# Nanobody design against a Blautia winged helix-turn-helix regulator

Target, a winged helix-turn-helix transcriptional regulator from Blautia (possibly a single domain of it): MLNRKDFLFMKILYKEKCTSYFISMTMREVAAEVGTSKSTVYRSFLKLLEKGLIKKGCLSEKAETYYLTEKGIKTIENGGYEEC

Starting nanobody: QVQLVESGGGLVQAGGSLRLSCAASGFTSRIVMVWWYRQAPGKEREWVAAILADSTVGWYADSVKGRFTISRDNAKNTVYLQMNSLKPEDTAVYYCNVDVFNPGGDLLEYWGQGTQVTVSA

Predicted complex (target, then binder):
């Protein structure tokens, strides 16, 4: 189940136009964007990768990068969020 | 002291417009996302719109797409919800909600007290 952090991070990728293998962001960049730790982003990205909402992009100076898949884009465009 | 203050609600005829404001003050950490929710009597609270604090791109629920626009004014630390072509089913208390990361990396949410919007037939 997706939560508010999952949607926040996907919206960050969308805002930065990270929607392709070649236009993608590292976890460190996402963490810096919102002012949180890389480990917080990592825990969310594991879930997003498993669900096919993001994929790995091209390496950026030896760091892994990530981008929204078509499924990920549709998920945030529908605007759903998990309510506790 | 952290505060979110909604304003701009009121009574309006169907087809009319209102602009809601959400003014934030007292936050020591940066707000990362702003949401608008609404709740009509006897119904579950529903999401209406969202915007990243540093973006001009908004997201909207299907029921309001094309009619509502979320925007922000960084200088005033204020977010707006422009509601056009209002319908009686838009009648609800509208809440703003913000996400903030604390130093420990937890995502915290804060809610305003809400502003009533009533759309008459």
């Amino acid at each position: 189940m997706l939560n508010r952090k999952d949607f926040l991070f996907m919206k960050i990728l969308y805002k930065e136009k990270c929607t392709s293998y070649f236009i993608s962001m590292t976890m460190r960049e996402v963490a810096a964007e919102v002012g949180t730790s890389k480990s917080t982003v990592y825990r969310s990205f594991l879930k997003l990768l498993e669900k096919g909402l993001i994929k790995k992009g091209c390496l950026s100076e030896k760091a892994e990068t990530y981008y929204l898949t078509e499924k990920g884009i549709k998920t945030i465009e529908n605007g759903g969020y998990e309510e506790c | 002291q952290v505060q979110l203050v909604e304003s701009g609600g009121g009574l309006v005829q169907a087809g009319g417009s209102l602009r809601l404001s959400c003014a934030a003050s007292g936050f020591t950490s940066r707000i990362v996302m702003v949401w608008w929710y609404r709740q009509a009597p006897g119904k579950e609270r529903e999401w209406v719109a969202a915007i990243l604090a540093d973006s001009t791109v908004g997201w909207y629920a299907d029921s309001v797409k094309g009619r509502f626009t979320i925007s922000r004014d960084n200088a005033k630390n204020t977010v707006y919800l422009q509601m056009n072509s209002l319908k009686p089913e838009d009648t609800a208390v509208y809440y703003c909600n913000v996400d903030v990361f604390n130093p420990g990396g937890d995502l915290l949410e804060y809610w305003g007290q809400g502003t009533q919007v009533t759309v008459s037939a």

Residues are numbered sequentially along each chain, without an antibody numbering scheme. All structures and outcomes here were computed, and none was checked by experiment.

The site centered on a target helix carrying basic R4, K5, K11 and K15 alongside hydrophobic L8, F9 and I12. Target E33 to S37 lay on one flank and I76 to Y81 on the other. In the starting nanobody, V32, M33 and F101 packed on target L8, while Y37, N97, D99 and E109 made polar contacts with target R4. Each design below was built from, and compared with, the best one up to that point, called the working design. Mutations are always in the nanobody.

Design 1. V32S/W59L was strongly disfavored by the calculation. V32 in CDR1 had packed on target L8 and V34, and W59 in CDR2 on target K11, Y14 and I76. The variant could not be placed reliably on the target. Both mutations removed hydrophobic surface, a plausible cause, though their effects could not be separated.

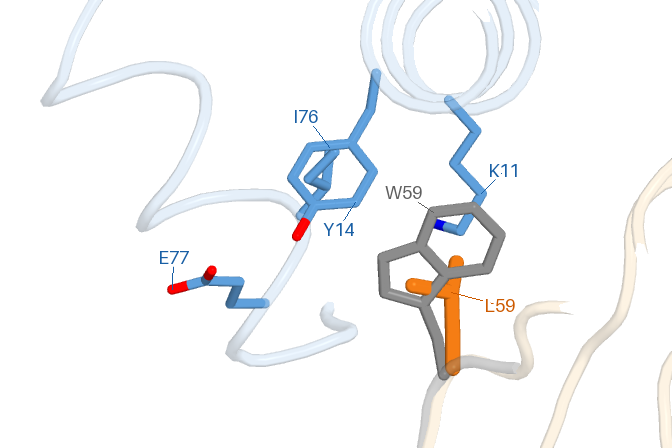
W59L near target K11, Y14, I76 and E77, with the variant overlaid on the earlier pose (old side chain gray, new one orange, target residues blue). Only one of the repeated predictions is pictured each time, with dashes for its possible hydrogen bonds; some don't hold up in repeat predictions, and the text doesn't count them.

Design 2. R30L/N97T came out about level in the prediction and was not kept. In CDR1, leucine gave up the hydrogen bond from R30 to the backbone of target E33 and only grazed target E33 and V34. In CDR3, threonine preserved the hydrogen bond from N97 to target R4, suggesting that another small polar residue could serve there.

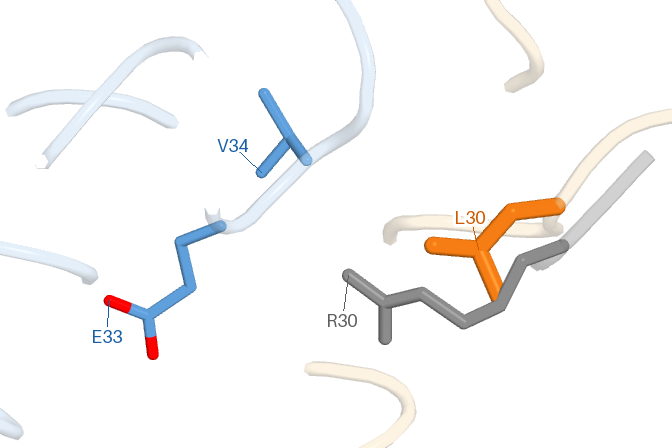
R30L beside target E33 and V34.

Design 3. V32L/V57L/G105D/E109Q had higher predicted affinity and became the working design. L32 stayed on target L8 and V34, and L57 in CDR2 packed on target Y14 and K15, where valine had only brushed Y14. In CDR3, G105 had hardly reached the target, whereas D105 hydrogen-bonded to target T36 and S37 and, through its backbone, to target K5. Q109 traded a salt bridge with target R4 for packing against it. The added contacts at 57 and 105 may explain the gain, but no mutation was tested alone.

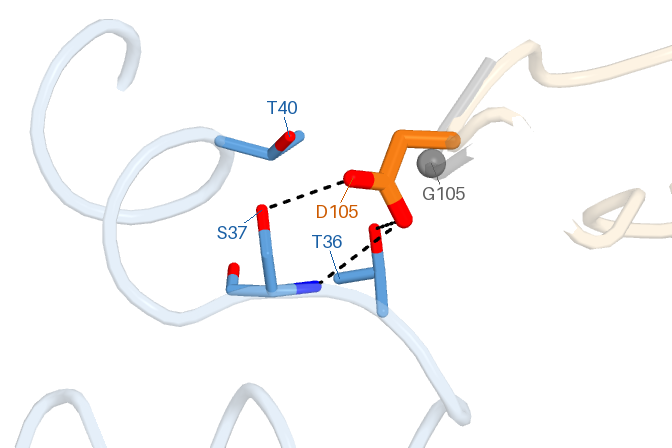
G105D with target T36, S37 and T40.

Design 4. D54I/L107T fell far behind in the prediction. D54 in CDR2 had formed a salt bridge with target K15, despite lying near the like charge of target E33. L107 in CDR3 had packed on target R4 and K5. No dependable pose emerged, perhaps because a charge pair and a nonpolar contact were removed together.

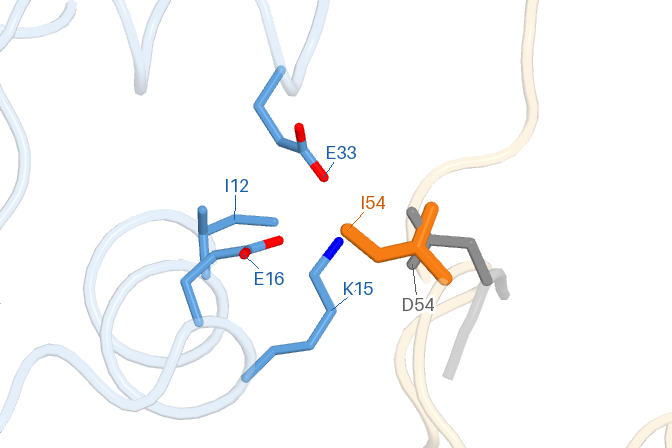
D54I overlaid on the earlier pose, near target I12, K15, E16 and E33.

Design 5. N97R alone made predicted affinity much lower. N97 had hydrogen-bonded to target R4, and with arginine the complex could not be modelled with confidence. Since threonine had kept that bond, the likely problem was a long, positive side chain crowding and repelling the target's own arginine.

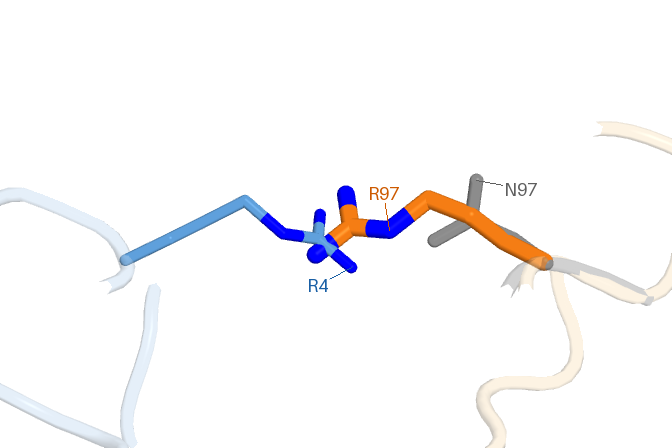
N97R overlaid on the earlier pose, beside target R4.

Design 6. The calculation heavily disfavored M33Y/F101Y. M33 in CDR1 had packed on target L8 and K11, and F101 in CDR3 on target K5, L8, F9, V34 and T36. The variant's placement was uncertain. A ring at 33 may have been too bulky, or a hydroxyl at 101 may have been poorly suited to that largely hydrophobic patch.

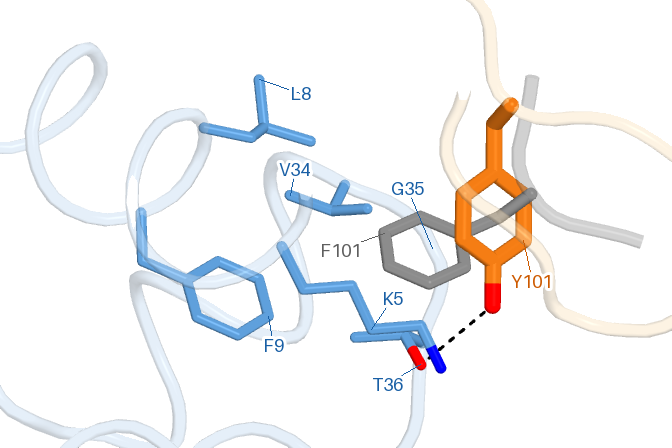
F101Y among target K5, L8, F9, V34, G35 and T36.

Design 7. With L52F/D99I, predicted affinity dropped sharply. L52 in CDR2 had rested on target K11, I12 and K15, and D99 in CDR3 had formed a salt bridge with target R4. No convincing complex was found. Isoleucine could not pair with the arginine's charge, and phenylalanine may have fitted the helix surface less well than leucine.

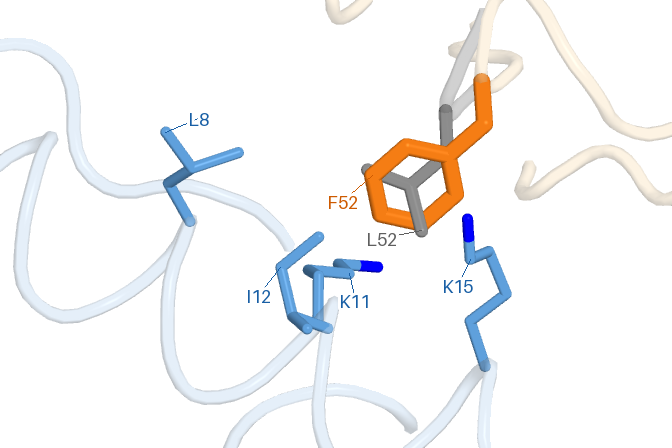
L52F near target L8, K11, I12 and K15.

Design 8. L52A/D54K/D99Y/L107K came out far behind in the prediction. It removed the acids paired with target K15 and R4, shortened the side chain at 52 and replaced the leucine lying on target R4 and K5. The pose was unreliable. Putting two lysines against an already basic helix probably added repulsion to those losses.

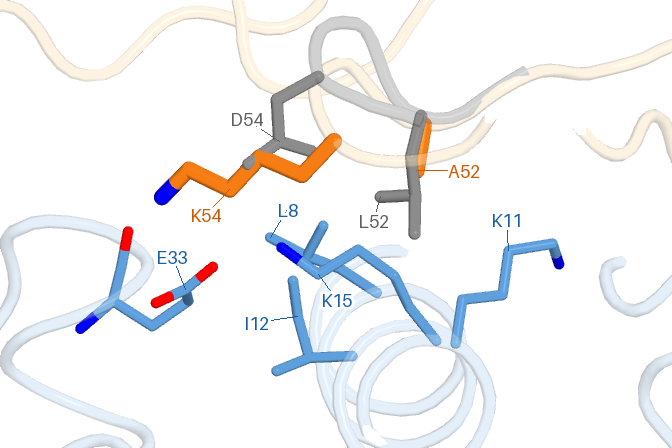
D54K and L52A overlaid on the earlier pose, with target L8, K11, I12, K15 and E33.

Design 9. R30K was favored by the calculation and carried forward. Lysine made the same hydrogen bond to the backbone of target E33 as arginine had. The gain belonged to this one mutation, but the contacts did not explain it.

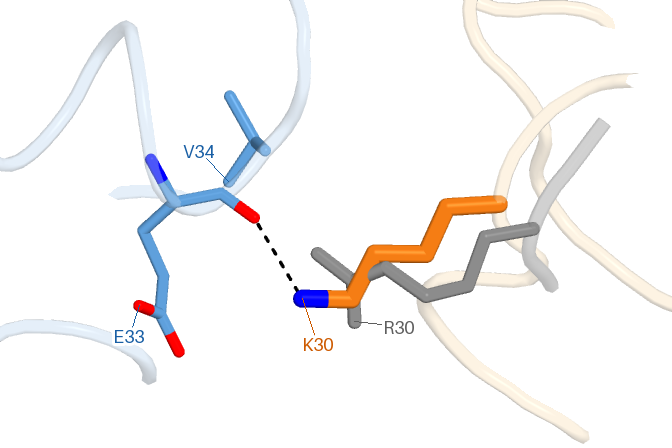
R30K beside target E33 and V34.

Design 10. S29R/L108V came out ahead in the prediction and became the working design. S29 in CDR1 had had no steady contact, and arginine just reached target G35. Position 108 in CDR3 made no lasting contact with either side chain, while D105 lost its backbone hydrogen bond to target K5. These small changes gave no clear reason for the gain.

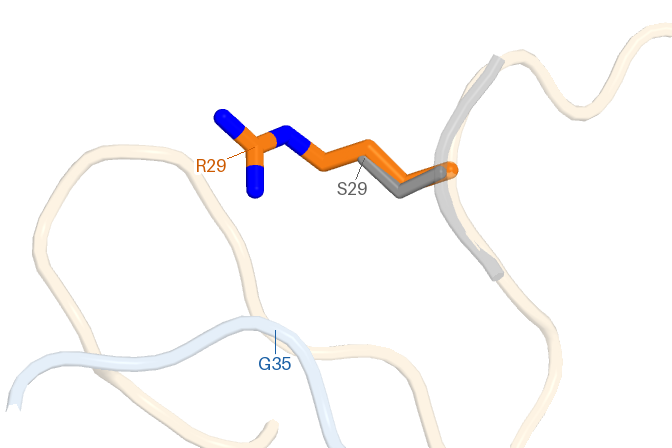
S29R near target G35.

Design 11. For L32P/D105N, predicted affinity was lower. Proline still packed on target L8 and V34, and asparagine hydrogen-bonded to target T36 and the backbone of S37. Elsewhere, K30 gained a hydrogen bond to the backbone of target A32, but D54 lost its salt bridge with target K15, and both F101 and L107 came off target L8. Proline may have reshaped CDR1 and shifted the fit, although the loss of charge at 105 could also have mattered.

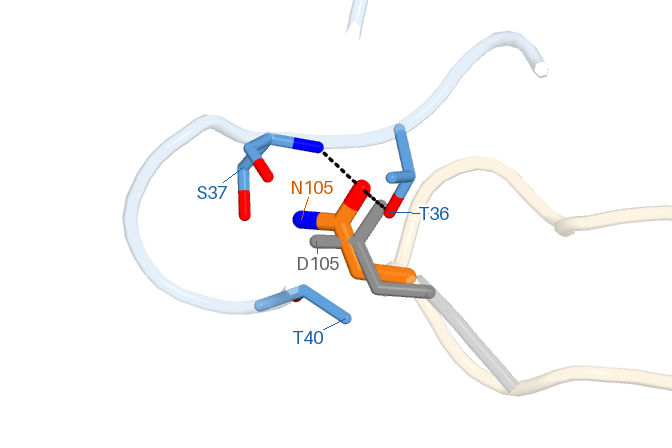
D105N with target T36, S37 and T40.

Design 12. F101W/Q109W was strongly disfavored by the calculation. W101 kept target K5, F9 and T36 and reached T40, but lost the hydrophobic pair L8 and V34. W109 stayed on target R4 and added C84. In CDR2, L57 left target K15 and W59 lost a hydrogen bond to the backbone of target I76. The larger rings seem to have gained peripheral contacts at the expense of central ones.

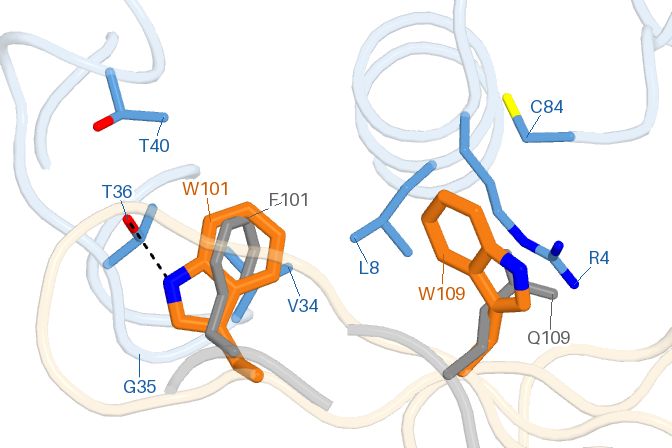
F101W and Q109W with target R4, L8, V34, G35, T36, T40 and C84.

Design 13. Predicted affinity was much lower for L52V/F101W/D105P/Q109N. V52 held target K11 but not K15. W101 hydrogen-bonded to the backbone of target V34 but no longer packed on target L8, F9 or V34. P105 exchanged the bonds to target T36 and S37 for a backbone bond to K5, and N109 remained on target R4. W35 and Y37 both lost target R4, and new contacts, including a salt bridge from D106 to target K5, apparently did not compensate.

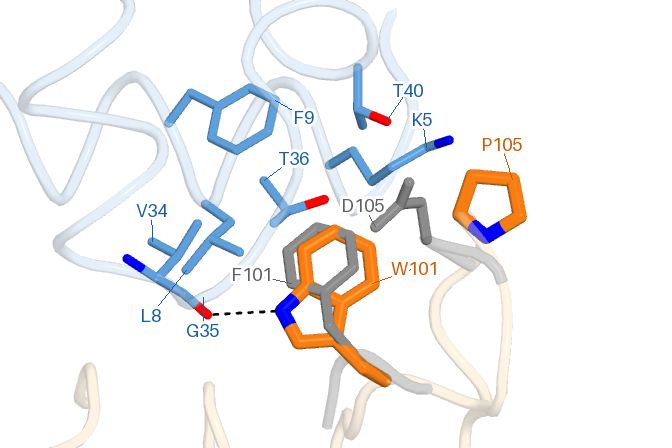
F101W and D105P with target K5, L8, F9, V34, G35, T36 and T40.

Design 14. D105Q came out behind in the prediction. Aspartate had hydrogen-bonded to target T36 and S37, whereas glutamine bonded to S37 and T40 and packed on S37. This single mutation suggested that a short, negative side chain suited the target's T36–S37 loop better than a longer, neutral one.

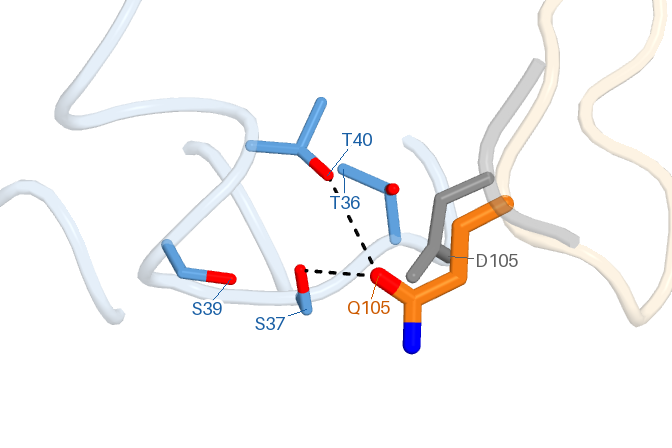
D105Q with target T36, S37, S39 and T40.

Design 15. L32M/D99Q/F101E/D105Q was heavily disfavored by the calculation. The nanobody adopted a different pose, with M32 on target Y42, Q99 grazing target E64, and both E101 and the backbone of Q105 bonded to target K38. Removing the salt bridge to target R4 and putting a charge in place of F101 probably left too little to hold the original site.

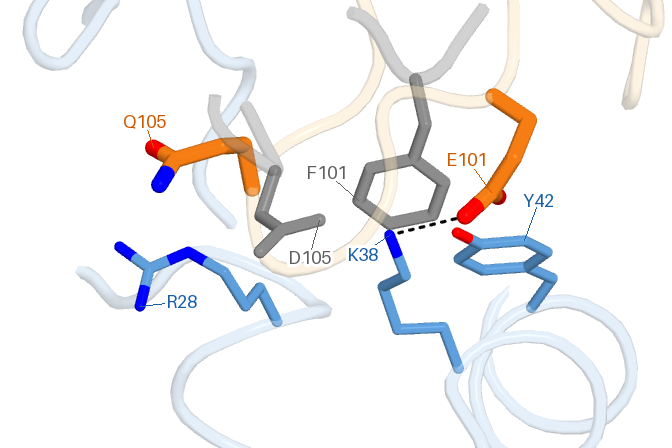
F101E and D105Q near target R28, K38 and Y42, with the old binder overlaid on the new pose.

Design 16. G58A/Q109D had higher predicted affinity and was adopted as the working design. Position 58 in CDR2 made no steady contact before or after, and D109 touched target R4 more lightly than glutamine had. The contacts did not account for the gain. Alanine may have stiffened the backbone, or the acid may have complemented the basic helix from a distance.

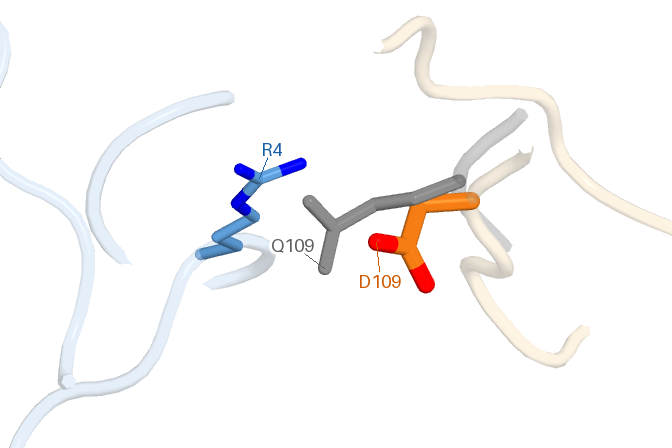
Q109D near target R4.

Design 17. L52R/D109V ended far behind in the prediction. L52 had packed on target K11 and K15, and D109 had lain just within reach of target R4. No trustworthy pose was obtained. Placing arginine between two lysines while removing an acid probably worsened the charge match.

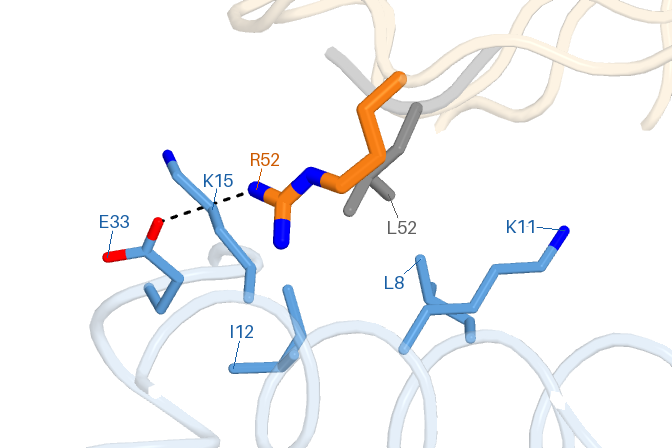
L52R with target L8, K11, I12, K15 and E33.

Design 16 was the best overall, with a confidently modelled interface and much higher predicted affinity than the start. It carried S29R/R30K/V32L/V57L/G58A/G105D/L108V/E109D, and in its model R29 hydrogen-bonded to the backbone of target G35.

Final nanobody: QVQLVESGGGLVQAGGSLRLSCAASGFTRKILMVWWYRQAPGKEREWVAAILADSTLAWYADSVKGRFTISRDNAKNTVYLQMNSLKPEDTAVYYCNVDVFNPGDDLVDYWGQGTQVTVSA

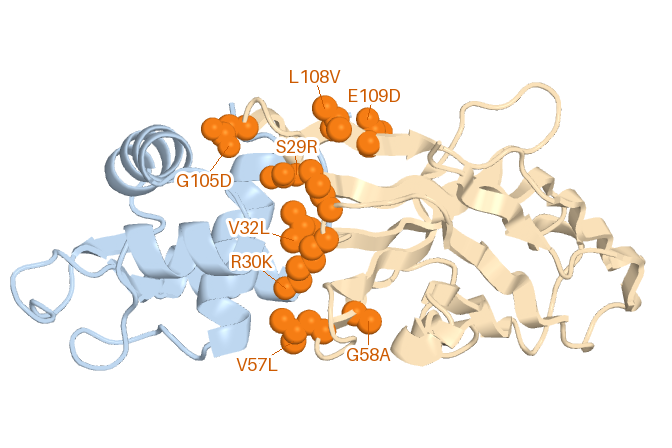
The final complex, with the target pale blue, the nanobody pale orange and side chains that differ from the start as orange spheres.

The predictions favored a hydrophobic center, with nanobody F101 and L32 on target L8 and V34, and L107 on target R4, K5 and L8. M33, L52, L57 and W59 covered target K11, Y14 and K15, while W35, W47 and W59 lay against the stretch from target I76 to E82. Around these, the predictions favored small polar or acidic partners: N97 and D99 for target R4, which Y37 also hydrogen-bonded, and D105 for target T36 and S37. Lysine was preferred to arginine at 30, beside the backbone of target E33.

The clearest things to avoid, by the same predictions, were arginine at 97 and glutamine at 105, each tested alone. Designs that put positive charge against the basic helix, or replaced L52, D54, D99, F101 or L107, all came out far behind, although those five positions were only ever changed alongside others.